A surface that sets flexible, charged side chains beside a few hydrophobic ones poses a double problem for a binder, which must cover the nonpolar groups while replacing the water it strips from the polar ones. The site considered here, on a PemK/MazF family toxin of a type II toxin-antitoxin system, is such a surface, and the binder is a nanobody. All structures and binding effects described are predictions from a model, and none is an experimental finding.

The target sequence is: MTFKRWEIWWAKVKFEDSDEVKKRPVLIINSNVVAIIAYKMTSTNRGDKSPNYQVREWKAAGLTKETSIRFDKVLRLNANDFDTKIGELTERDRLLISNRLQI

The starting nanobody, numbered sequentially rather than by an antibody scheme, is: DVQLVESGGGLVQAGGSLGLSCAASGTDFSKYIVGWYRQAPGKQREMVATSNINSKAYYADSAKGRFTISRDNAKNTVYLQMNSLKPEDTAVYYCNYIKLKGGGGADEYWGQGTQVTVSS

This is the structural model for those sequences.
């Protein structure tokens, strides 16, 4: 199974303050043989200022609710952590994120 | 109470076809991402195909070109048409419904599974 930048997936994520593993949507940023690097996403309203980015076209991207990306929550995941492909960010959101992160 | 029932599994010869279906009750299916997963003995469960709320389909590499997912929101049913079946497709096939709930977590349901066996 391959993971490409801008894809959105449901993934099993271990929380820092707990032994709990919970499913969260994540945005794929980079993928190589060793690891998949992703940002955590949340439907909790956290605004649209750094380190938070409010997805503009969340429905077109396949998300089921208004959703933001937390750039301060970088995750290193393995392929076994992923369950469900949600979709991909639209070109509009990719451009806005690229400009904000200068990538 | 949400319940998912898979059907359509069975024994088929290599090169054959099967159609799976998964009917949901107790929820509004149109608000979920729906998918098919499989688990062979001694292996981890893996995604086969998903359909998001826009009915956009995504496939695992092993399924591309052979399998087709579709959804019928009016019947609360997701389908998997499997063509050109191979012995390595032998597994229990599960349907899955998932969406975000308030607070950022998952609202997720699994079926009990249907066995698909492909003989050589």
């Amino acid at each position: 199974m391959t993971f490409k930048r801008w894809e959105i997936w449901w993934a099993k994520v271990k929380f820092e303050d707990s032994d709990e593993v919970k499913k969260r949507p994540v945005l794929i940023i980079n993928s190589n043989v060793v690891a998949i690097i992703a940002y955590k996403m949340t439907s909790t309203n956290r605004g649209d200022k750094s380190p938070n980015y409010q997805v503009r076209e969340w429905k077109a991207a396949g998300l089921t609710k208004e959703t933001s990306i937390r750039f301060d929550k970088v995750l290193r995941l393995n392929a076994n952590d992923f369950d469900t492909k949600i979709g991909e960010l639209t070109e509009r959101d990719r451009l806005l994120i690229s400009n904000r992160l200068q990538i | 109470d949400v319940q998912l029932v898979e059907s359509g599994g069975g024994l088929v010869q290599a090169g054959g076809s099967l159609g799976l279906s998964c009917a949901a009750s107790g929820t509004d299916f149109s608000k979920y991402i729906v998918g098919w997963y499989r688990q062979a003995p001694g292996k981890q469960r893996e995604m086969v195909a998903t359909s998001n709320i826009n009915s956009k389909a995504y496939y695992a590499d092993s399924a591309k070109g052979r399998f087709t997912i579709s959804r019928d929101n009016a019947k609360n049913t997701v389908y998997l048409q499997m063509n050109s079946l191979k012995p390595e497709d032998t597994a229990v096939y599960y349907c899955n419904y998932i969406k975000l709930k308030g607070g950022g977590g998952a609202d997720e349901y699994w079926g009990q599974g249907t066995q698909v066996t492909v003989s050589s």

In the starting model, CDR3 lies across the target's Trp10 and reaches its Lys23, Arg24 and Ser43. CDR2 spans the target from Lys59 to the strand carrying Thr84, Lys85 and Ile86, while framework Tyr37 meets the target's Asp83 and Thr84. Each mutant is compared with the working design, the best so far, which is initially this sequence.

The first mutant combines Asn54Ile and Tyr58His in CDR2, and is strongly disfavored by the calculation. Asn54 hydrogen-bonds to the backbone of the target's Lys59, and Tyr58 rests against its Lys85 and Gly87. Isoleucine has no polar side-chain group and histidine offers a smaller ring, but the mutant yields no reliable pose, and the two effects cannot be separated.

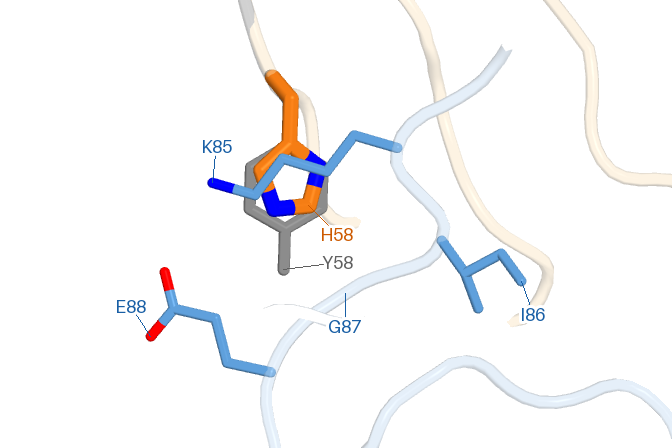
Tyr58His, laid onto the earlier pose near the target's Lys85, Ile86 and Gly87, with the old side chain gray, the new one orange and target residues blue. Each close-up shows one of several predicted models, with close polar atoms joined by dashes; the discussion ignores those that don't recur across predictions.

Asn96Ser, at the base of CDR3, is predicted to strengthen binding and enters the working design. The asparagine only grazes the target's Thr84, and the serine makes no steady contact. The benefit may be indirect, with the smaller residue letting its surroundings settle: the binder's Met47 and Ile98 now reach Thr84 and its Gln44 meets the target's Asn80, although its Lys99 and Leu100 lose contact with the target's Thr64 and Lys65, respectively.

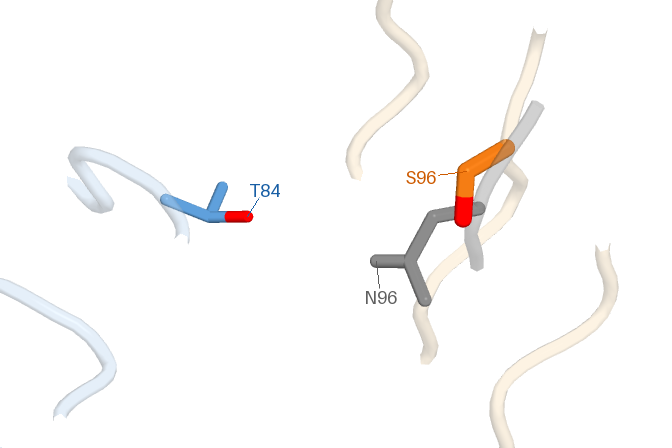
Asn96Ser beside the target's Thr84.

Ile98Phe and Gly104Ser, introduced together in CDR3, give a predicted gain, and both are kept. Where isoleucine lies against the target's Thr84, phenylalanine also reaches Trp10 and Ile86, a natural setting for a broad nonpolar ring. Gly104 brushes several target residues, and the serine only Arg24. This mutant alone cannot apportion the credit.

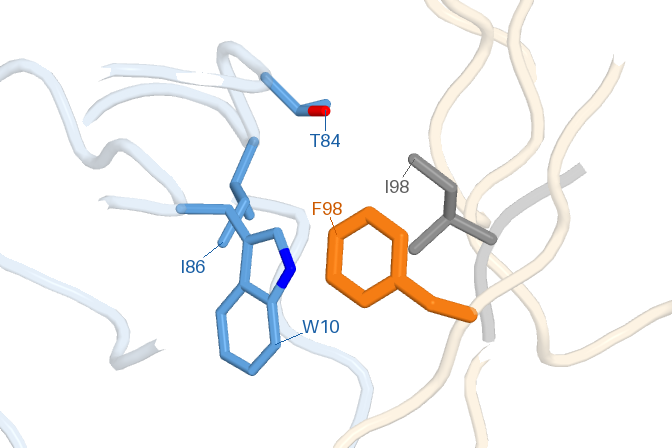
Ile98Phe among the target's Trp10, Thr84 and Ile86.

For Lys56Arg in CDR2, the predicted effect is negative, so lysine stays. Neither side chain holds a steady contact with the target and the charge is unchanged, which leaves the loss unexplained.

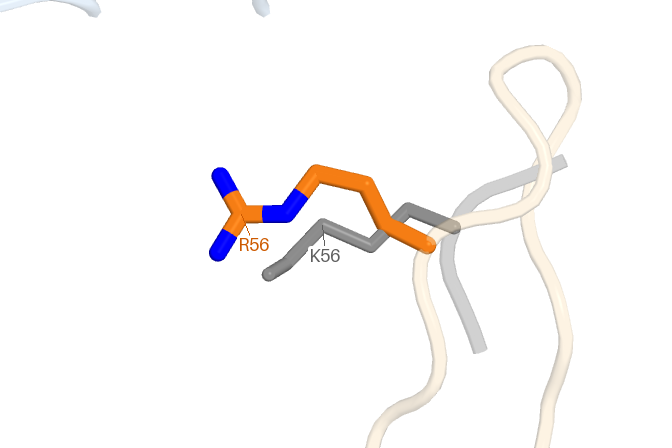
Lys56Arg, with no target residue near enough to be drawn.

Gly102Ser in CDR3 leaves predicted binding essentially unchanged and is not adopted. Both residues skim the target's Ser43 and Lys65. The binder's Ser104 gains hydrogen bonds to the target's Arg24, with no evident net benefit.

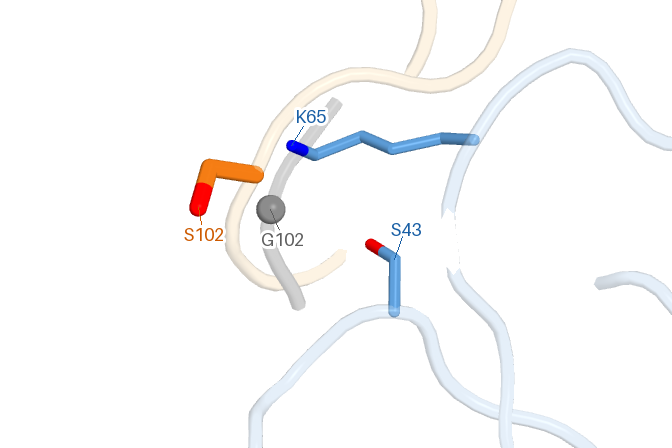
Gly102Ser near the target's Ser43 and Lys65.

Pairing Lys31Arg in CDR1 with Thr50Ile in CDR2 is predicted to weaken binding sharply. Lys31 is peripheral, just reaching the target's Thr64, whereas Thr50 sits against its Thr84. A larger, hydroxyl-free side chain could fit poorly there, but no dependable complex emerges and either substitution may be responsible.

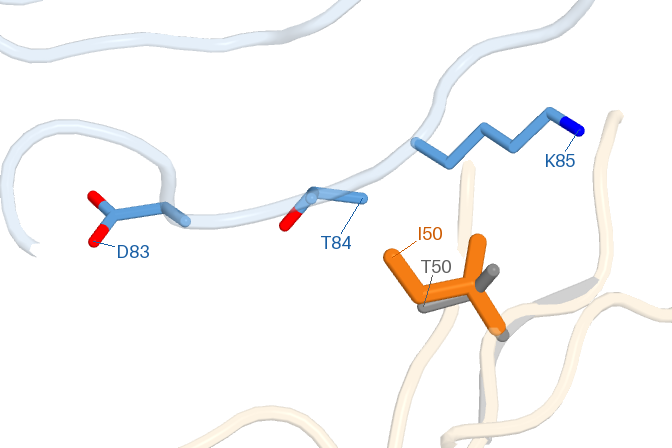
Thr50Ile, laid onto the earlier pose beside the target's Asp83, Thr84 and Lys85.

Gly103Asp in CDR3 is favored by the calculation and is carried forward. The glycine offers only backbone hydrogen bonding to the target's Arg24. Aspartate keeps this and extends it to the target's Thr42 and Thr44, while its side chain hydrogen-bonds to Thr42, rests against Thr44 and forms a salt bridge with Arg46. A short carboxylate suits this patch of hydroxyl and guanidinium donors, which probably accounts for the gain. Elsewhere, the binder's Tyr37 exchanges its hydrogen bond to the target's Thr84 for one to Asp83, and its Ile33 reaches the target's Trp10.

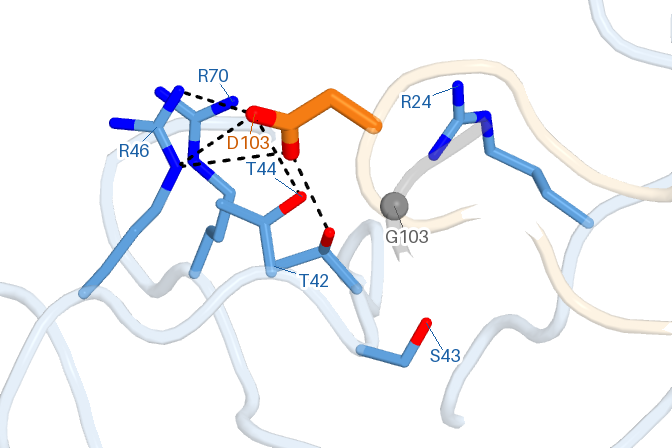
Gly103Asp among the target's Arg24, Thr42, Thr44 and Arg46.

With Leu100Trp in CDR3, the predicted loss is large. Leucine nestles among the target's Trp10, Pro25, Ser43 and Lys65, and tryptophan adds Thr42 and Thr67 to these. However, the binder's Ile33 parts from the target's Trp10 and Thr64, and its Gly102 loses a backbone hydrogen bond to Thr42. The indole seems to displace its neighbors at a cost that new contacts, including salt bridges elsewhere, do not repay.

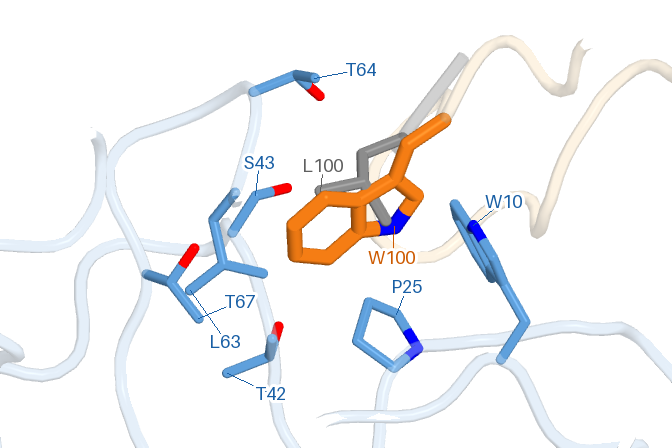
Leu100Trp amid the target's Trp10, Pro25, Thr42, Ser43 and Thr67.

Phe98Ile, which restores the starting residue, is predicted to diminish binding. In the working design the ring now lies against the target's Trp10 and Lys23. Isoleucine keeps only Trp10, and a salt bridge gained between the binder's Glu108 and the target's Lys23 does not compensate. This substitution isolates the value of Phe98 in the present background, while the contribution of Ser104 remains unknown.

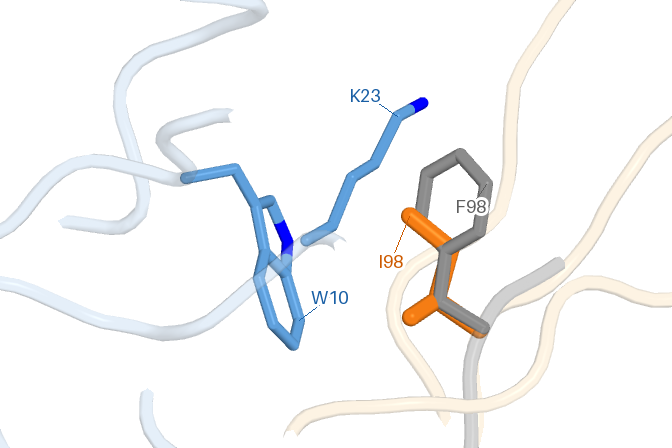
Phe98Ile beside the target's Trp10 and Lys23.

Gly105Ser in CDR3 is heavily disfavored by the calculation. The glycine passes lightly over the target's Lys22, Lys23 and Arg24, whereas serine merely brushes Trp10 in a shifted pose. The binder's Ile33 leaves Trp10, and its Tyr37 leaves the target's Asp83. The loop may need a backbone conformation or a close approach that only glycine allows.

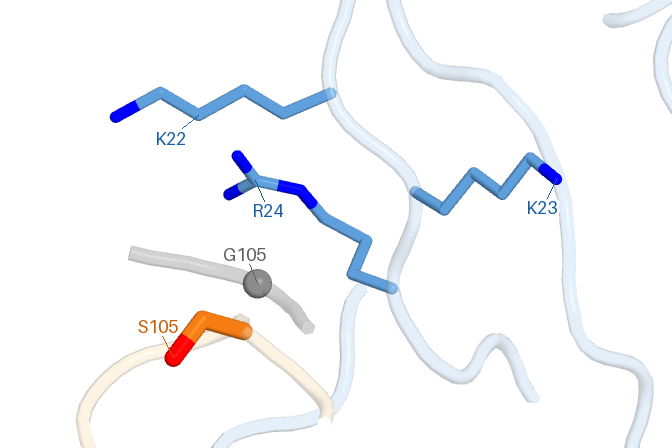
Gly105Ser by the target's Lys22, Lys23 and Arg24.

The predicted effect of Tyr58Glu is strongly negative. The tyrosine covers the target's Lys85 and Ile86, but glutamate retains only Lys85 and forms no salt bridge with it. The binder's Lys56 also comes close to that like-charged lysine. Lys85 appears to serve here more as a hydrocarbon surface for a ring than as a charge to be paired.

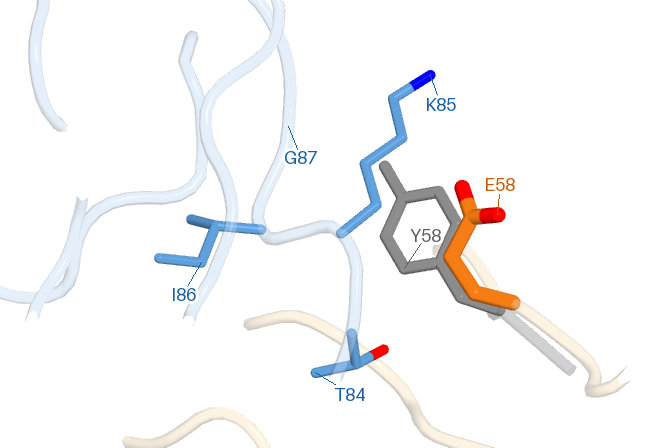
Tyr58Glu against the target's Lys85 and Ile86.

Asp107Tyr in CDR3 brings a large predicted loss. The aspartate forms a salt bridge with the target's Lys22, which a neutral ring cannot reproduce. Because the mutant cannot be placed with confidence, the lost charge and the added bulk both remain possible causes.

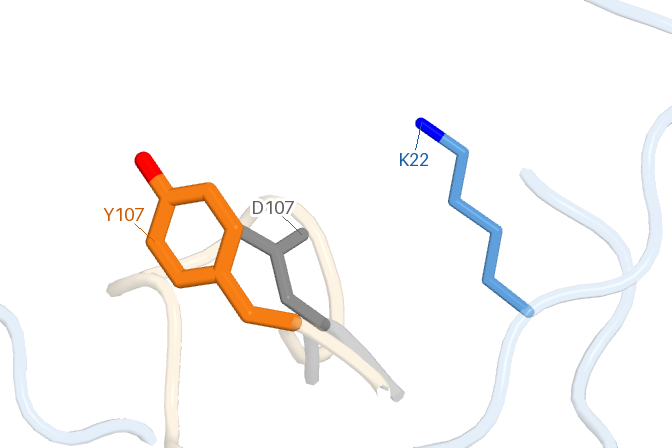
Asp107Tyr near the target's Lys22.

Tyr58Phe is neutral in the calculation, and the working design keeps its tyrosine. Phenylalanine covers the target's Lys85 and Ile86 just as tyrosine does. Taken with the glutamate mutant, this suggests that the ring matters and its hydroxyl is dispensable.

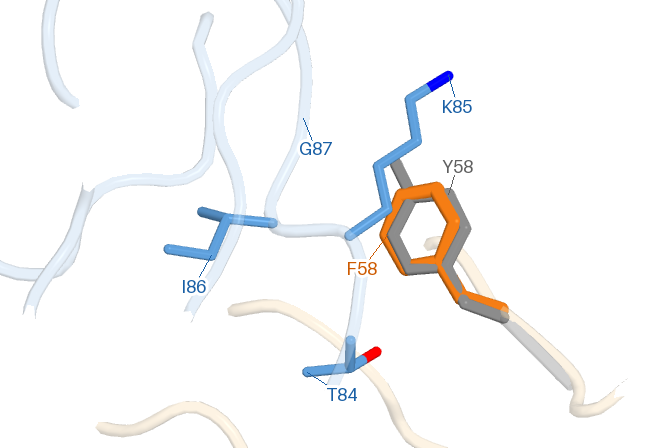
Tyr58Phe against the target's Lys85 and Ile86.

Ile53His in CDR2 is predicted to weaken binding greatly. Isoleucine fits against the target's helical Lys59 and the following loop at Gly62 and Thr64. A flat, polar imidazole is plausibly a poor replacement for this branched hydrocarbon, although there is no trustworthy pose in which to examine it.

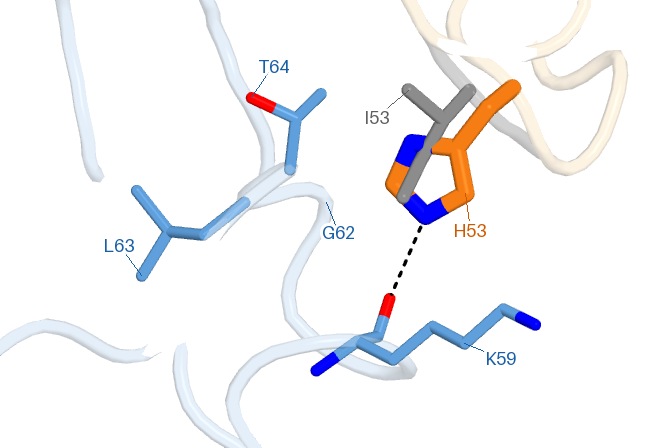
Ile53His near the target's Lys59, Gly62 and Thr64.

A mutant carrying Tyr32Phe in CDR1 and Thr50Leu is strongly disfavored, and the calculation settles on no convincing complex. Tyr32 scarcely reaches the target's Thr64, while Thr50 both touches and hydrogen-bonds to its Thr84. Both mutants with a larger hydrophobe at position 50 fare badly, which points to a need for a small polar residue, but each carries a second substitution.

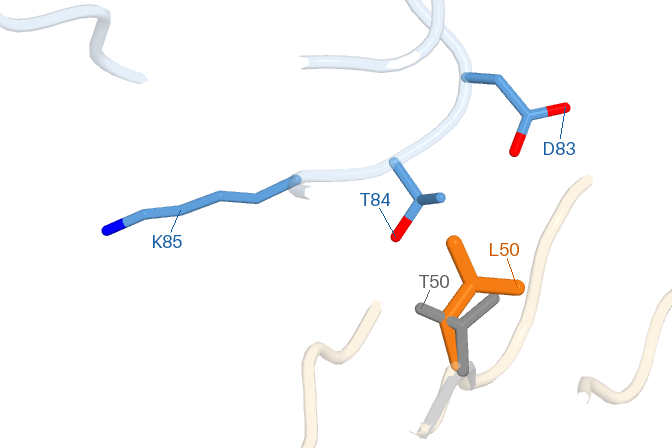
Thr50Leu, laid onto the earlier pose beside the target's Asp83, Thr84 and Lys85.

Gly105Arg is predicted to diminish binding severely. Like serine, arginine gives up the light contacts with the target's Lys22, Lys23 and Arg24 and only grazes Trp10. The pose shifts again, and the binder's Ile33 loses the target's Trp10 and Thr64. Positive charge may be unwelcome here, but the similar result with a small neutral residue suggests that losing glycine is the main cause.

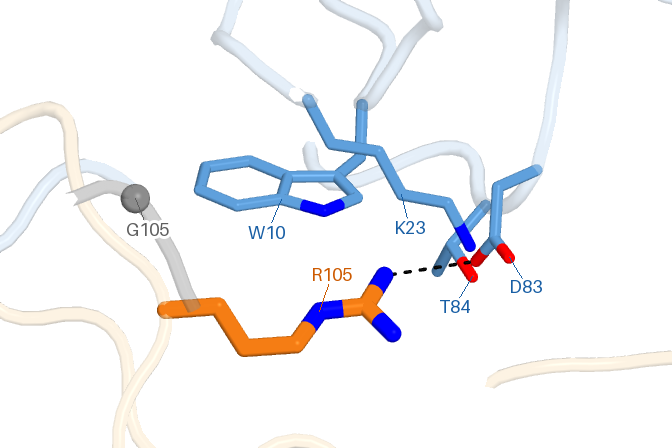
Gly105Arg, with the old binder laid onto the new pose, and the target's Trp10, Lys23, Asp83 and Thr84.

Combining Tyr58Phe with Lys101Ile in CDR3 produces no appreciable predicted change, and neither is kept. The ring at position 58 again covers the target's Lys85 and Ile86. Lys101 only skirts the target's Ser43, and isoleucine skirts Ser43 and Lys22, so this side chain appears to matter little. The binder's Phe98 loses contact with the target's Lys23 without a net penalty.

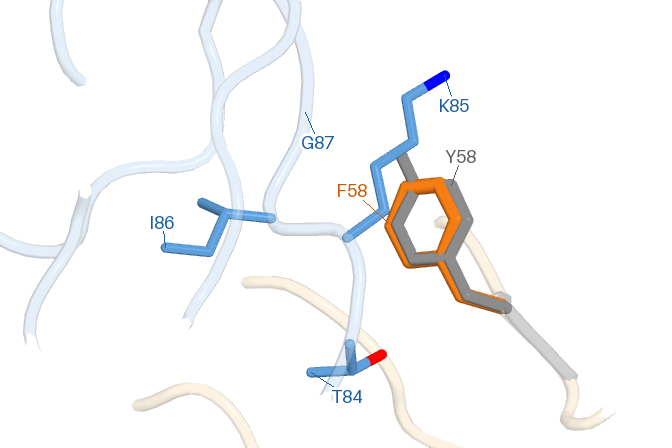
Tyr58Phe beside the target's Thr84, Lys85, Ile86 and Gly87.

For Ala106Val with Glu108Asp, both in CDR3, the predicted effect is markedly negative. Ala106 sits against the target's Trp10 and shares a backbone hydrogen bond with its Lys23, along which Glu108 also lies. Valine could crowd this close approach and aspartate could fall short of the lysine, but the mutant has no well-defined pose and neither explanation is tested alone.

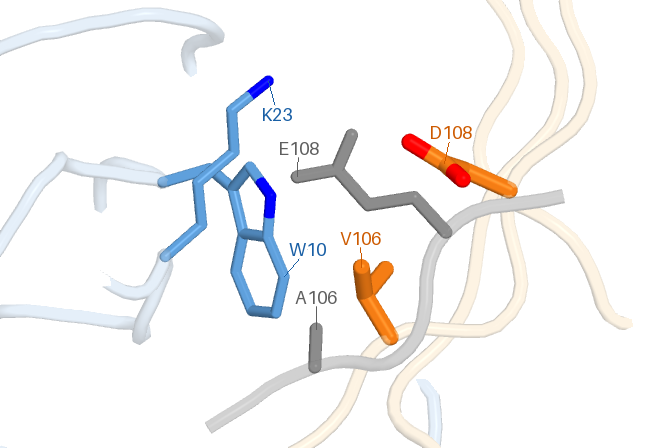
Ala106Val and Glu108Asp near the target's Trp10 and Lys23.

Gly102Tyr is disfavored by the calculation. In the working design, the glycine backbone now hydrogen-bonds to the target's Thr42 and Ser43. Tyrosine gives up those bonds, spreads over the target's Pro25, Thr42, Ser43, Lys65 and Thr67, and hydrogen-bonds to Thr67 and the Lys65 backbone. The pose shifts, costing the binder's Ile33 its contacts with the target's Trp10 and Thr64. Since serine is tolerated in an earlier background, bulk is the likelier problem than any strict need for glycine.

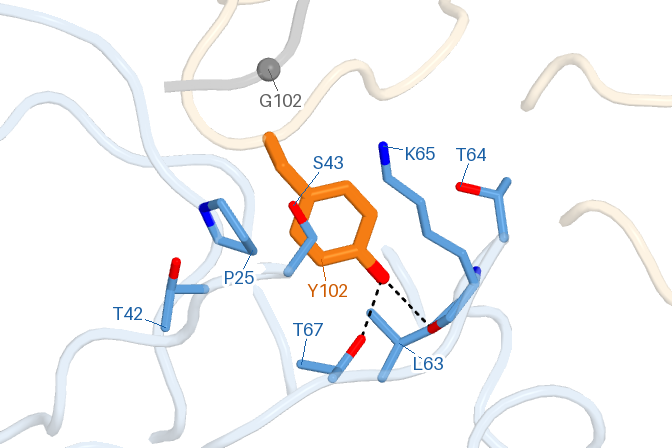
Gly102Tyr, with the old binder laid onto the new pose, among the target's Pro25, Thr42, Ser43, Lys65 and Thr67.

The best design overall carries Asn96Ser, Ile98Phe, Gly103Asp and Gly104Ser, all in CDR3. It is strongly favored over the starting nanobody by the calculation, and its interface is modelled with confidence.

Its sequence is: DVQLVESGGGLVQAGGSLGLSCAASGTDFSKYIVGWYRQAPGKQREMVATSNINSKAYYADSAKGRFTISRDNAKNTVYLQMNSLKPEDTAVYYCSYFKLKGDSGADEYWGQGTQVTVSS

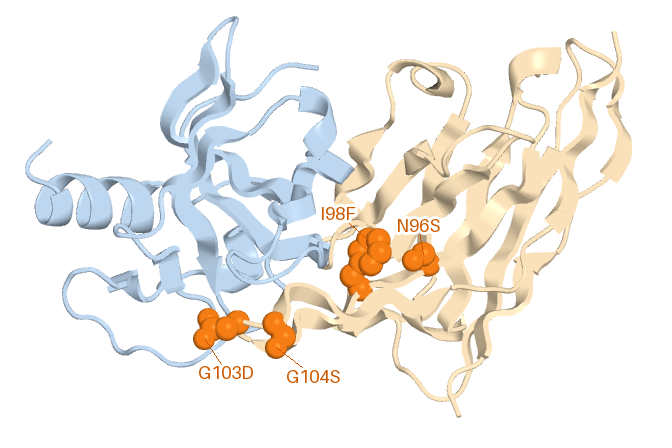
The final complex, with the target pale blue, the binder pale orange and the side chains that differ from the start as orange spheres.

The predictions favor a binder that surrounds the target's Trp10 with closely fitted nonpolar groups: Ile33, an aromatic ring at 98, leucine rather than tryptophan at 100, and Ala106. Beside this core, they favor acidic residues facing basic ones, with the binder's Asp103 at the target's Thr42 and Arg46, and its Asp107 at the target's Lys22. The binder's CDR3 does best with glycine at 105, a small residue at 102, and serine rather than asparagine at 96. In CDR2, the calculations prefer isoleucine at 53 and tyrosine or phenylalanine at 58, over the target's Lys85 and Ile86. The binder's Thr50 and Asn54 supply hydrogen bonds that seem worth preserving, although the evidence for them, as for Ala106, comes from double mutants and that for Ile33 from contacts alone. The changes to avoid are polar replacements at 53, a carboxylate at 58, loss of the acid at 107, a side chain at 105, and large rings at 100 or 102, which add local contacts but disturb the surrounding fit.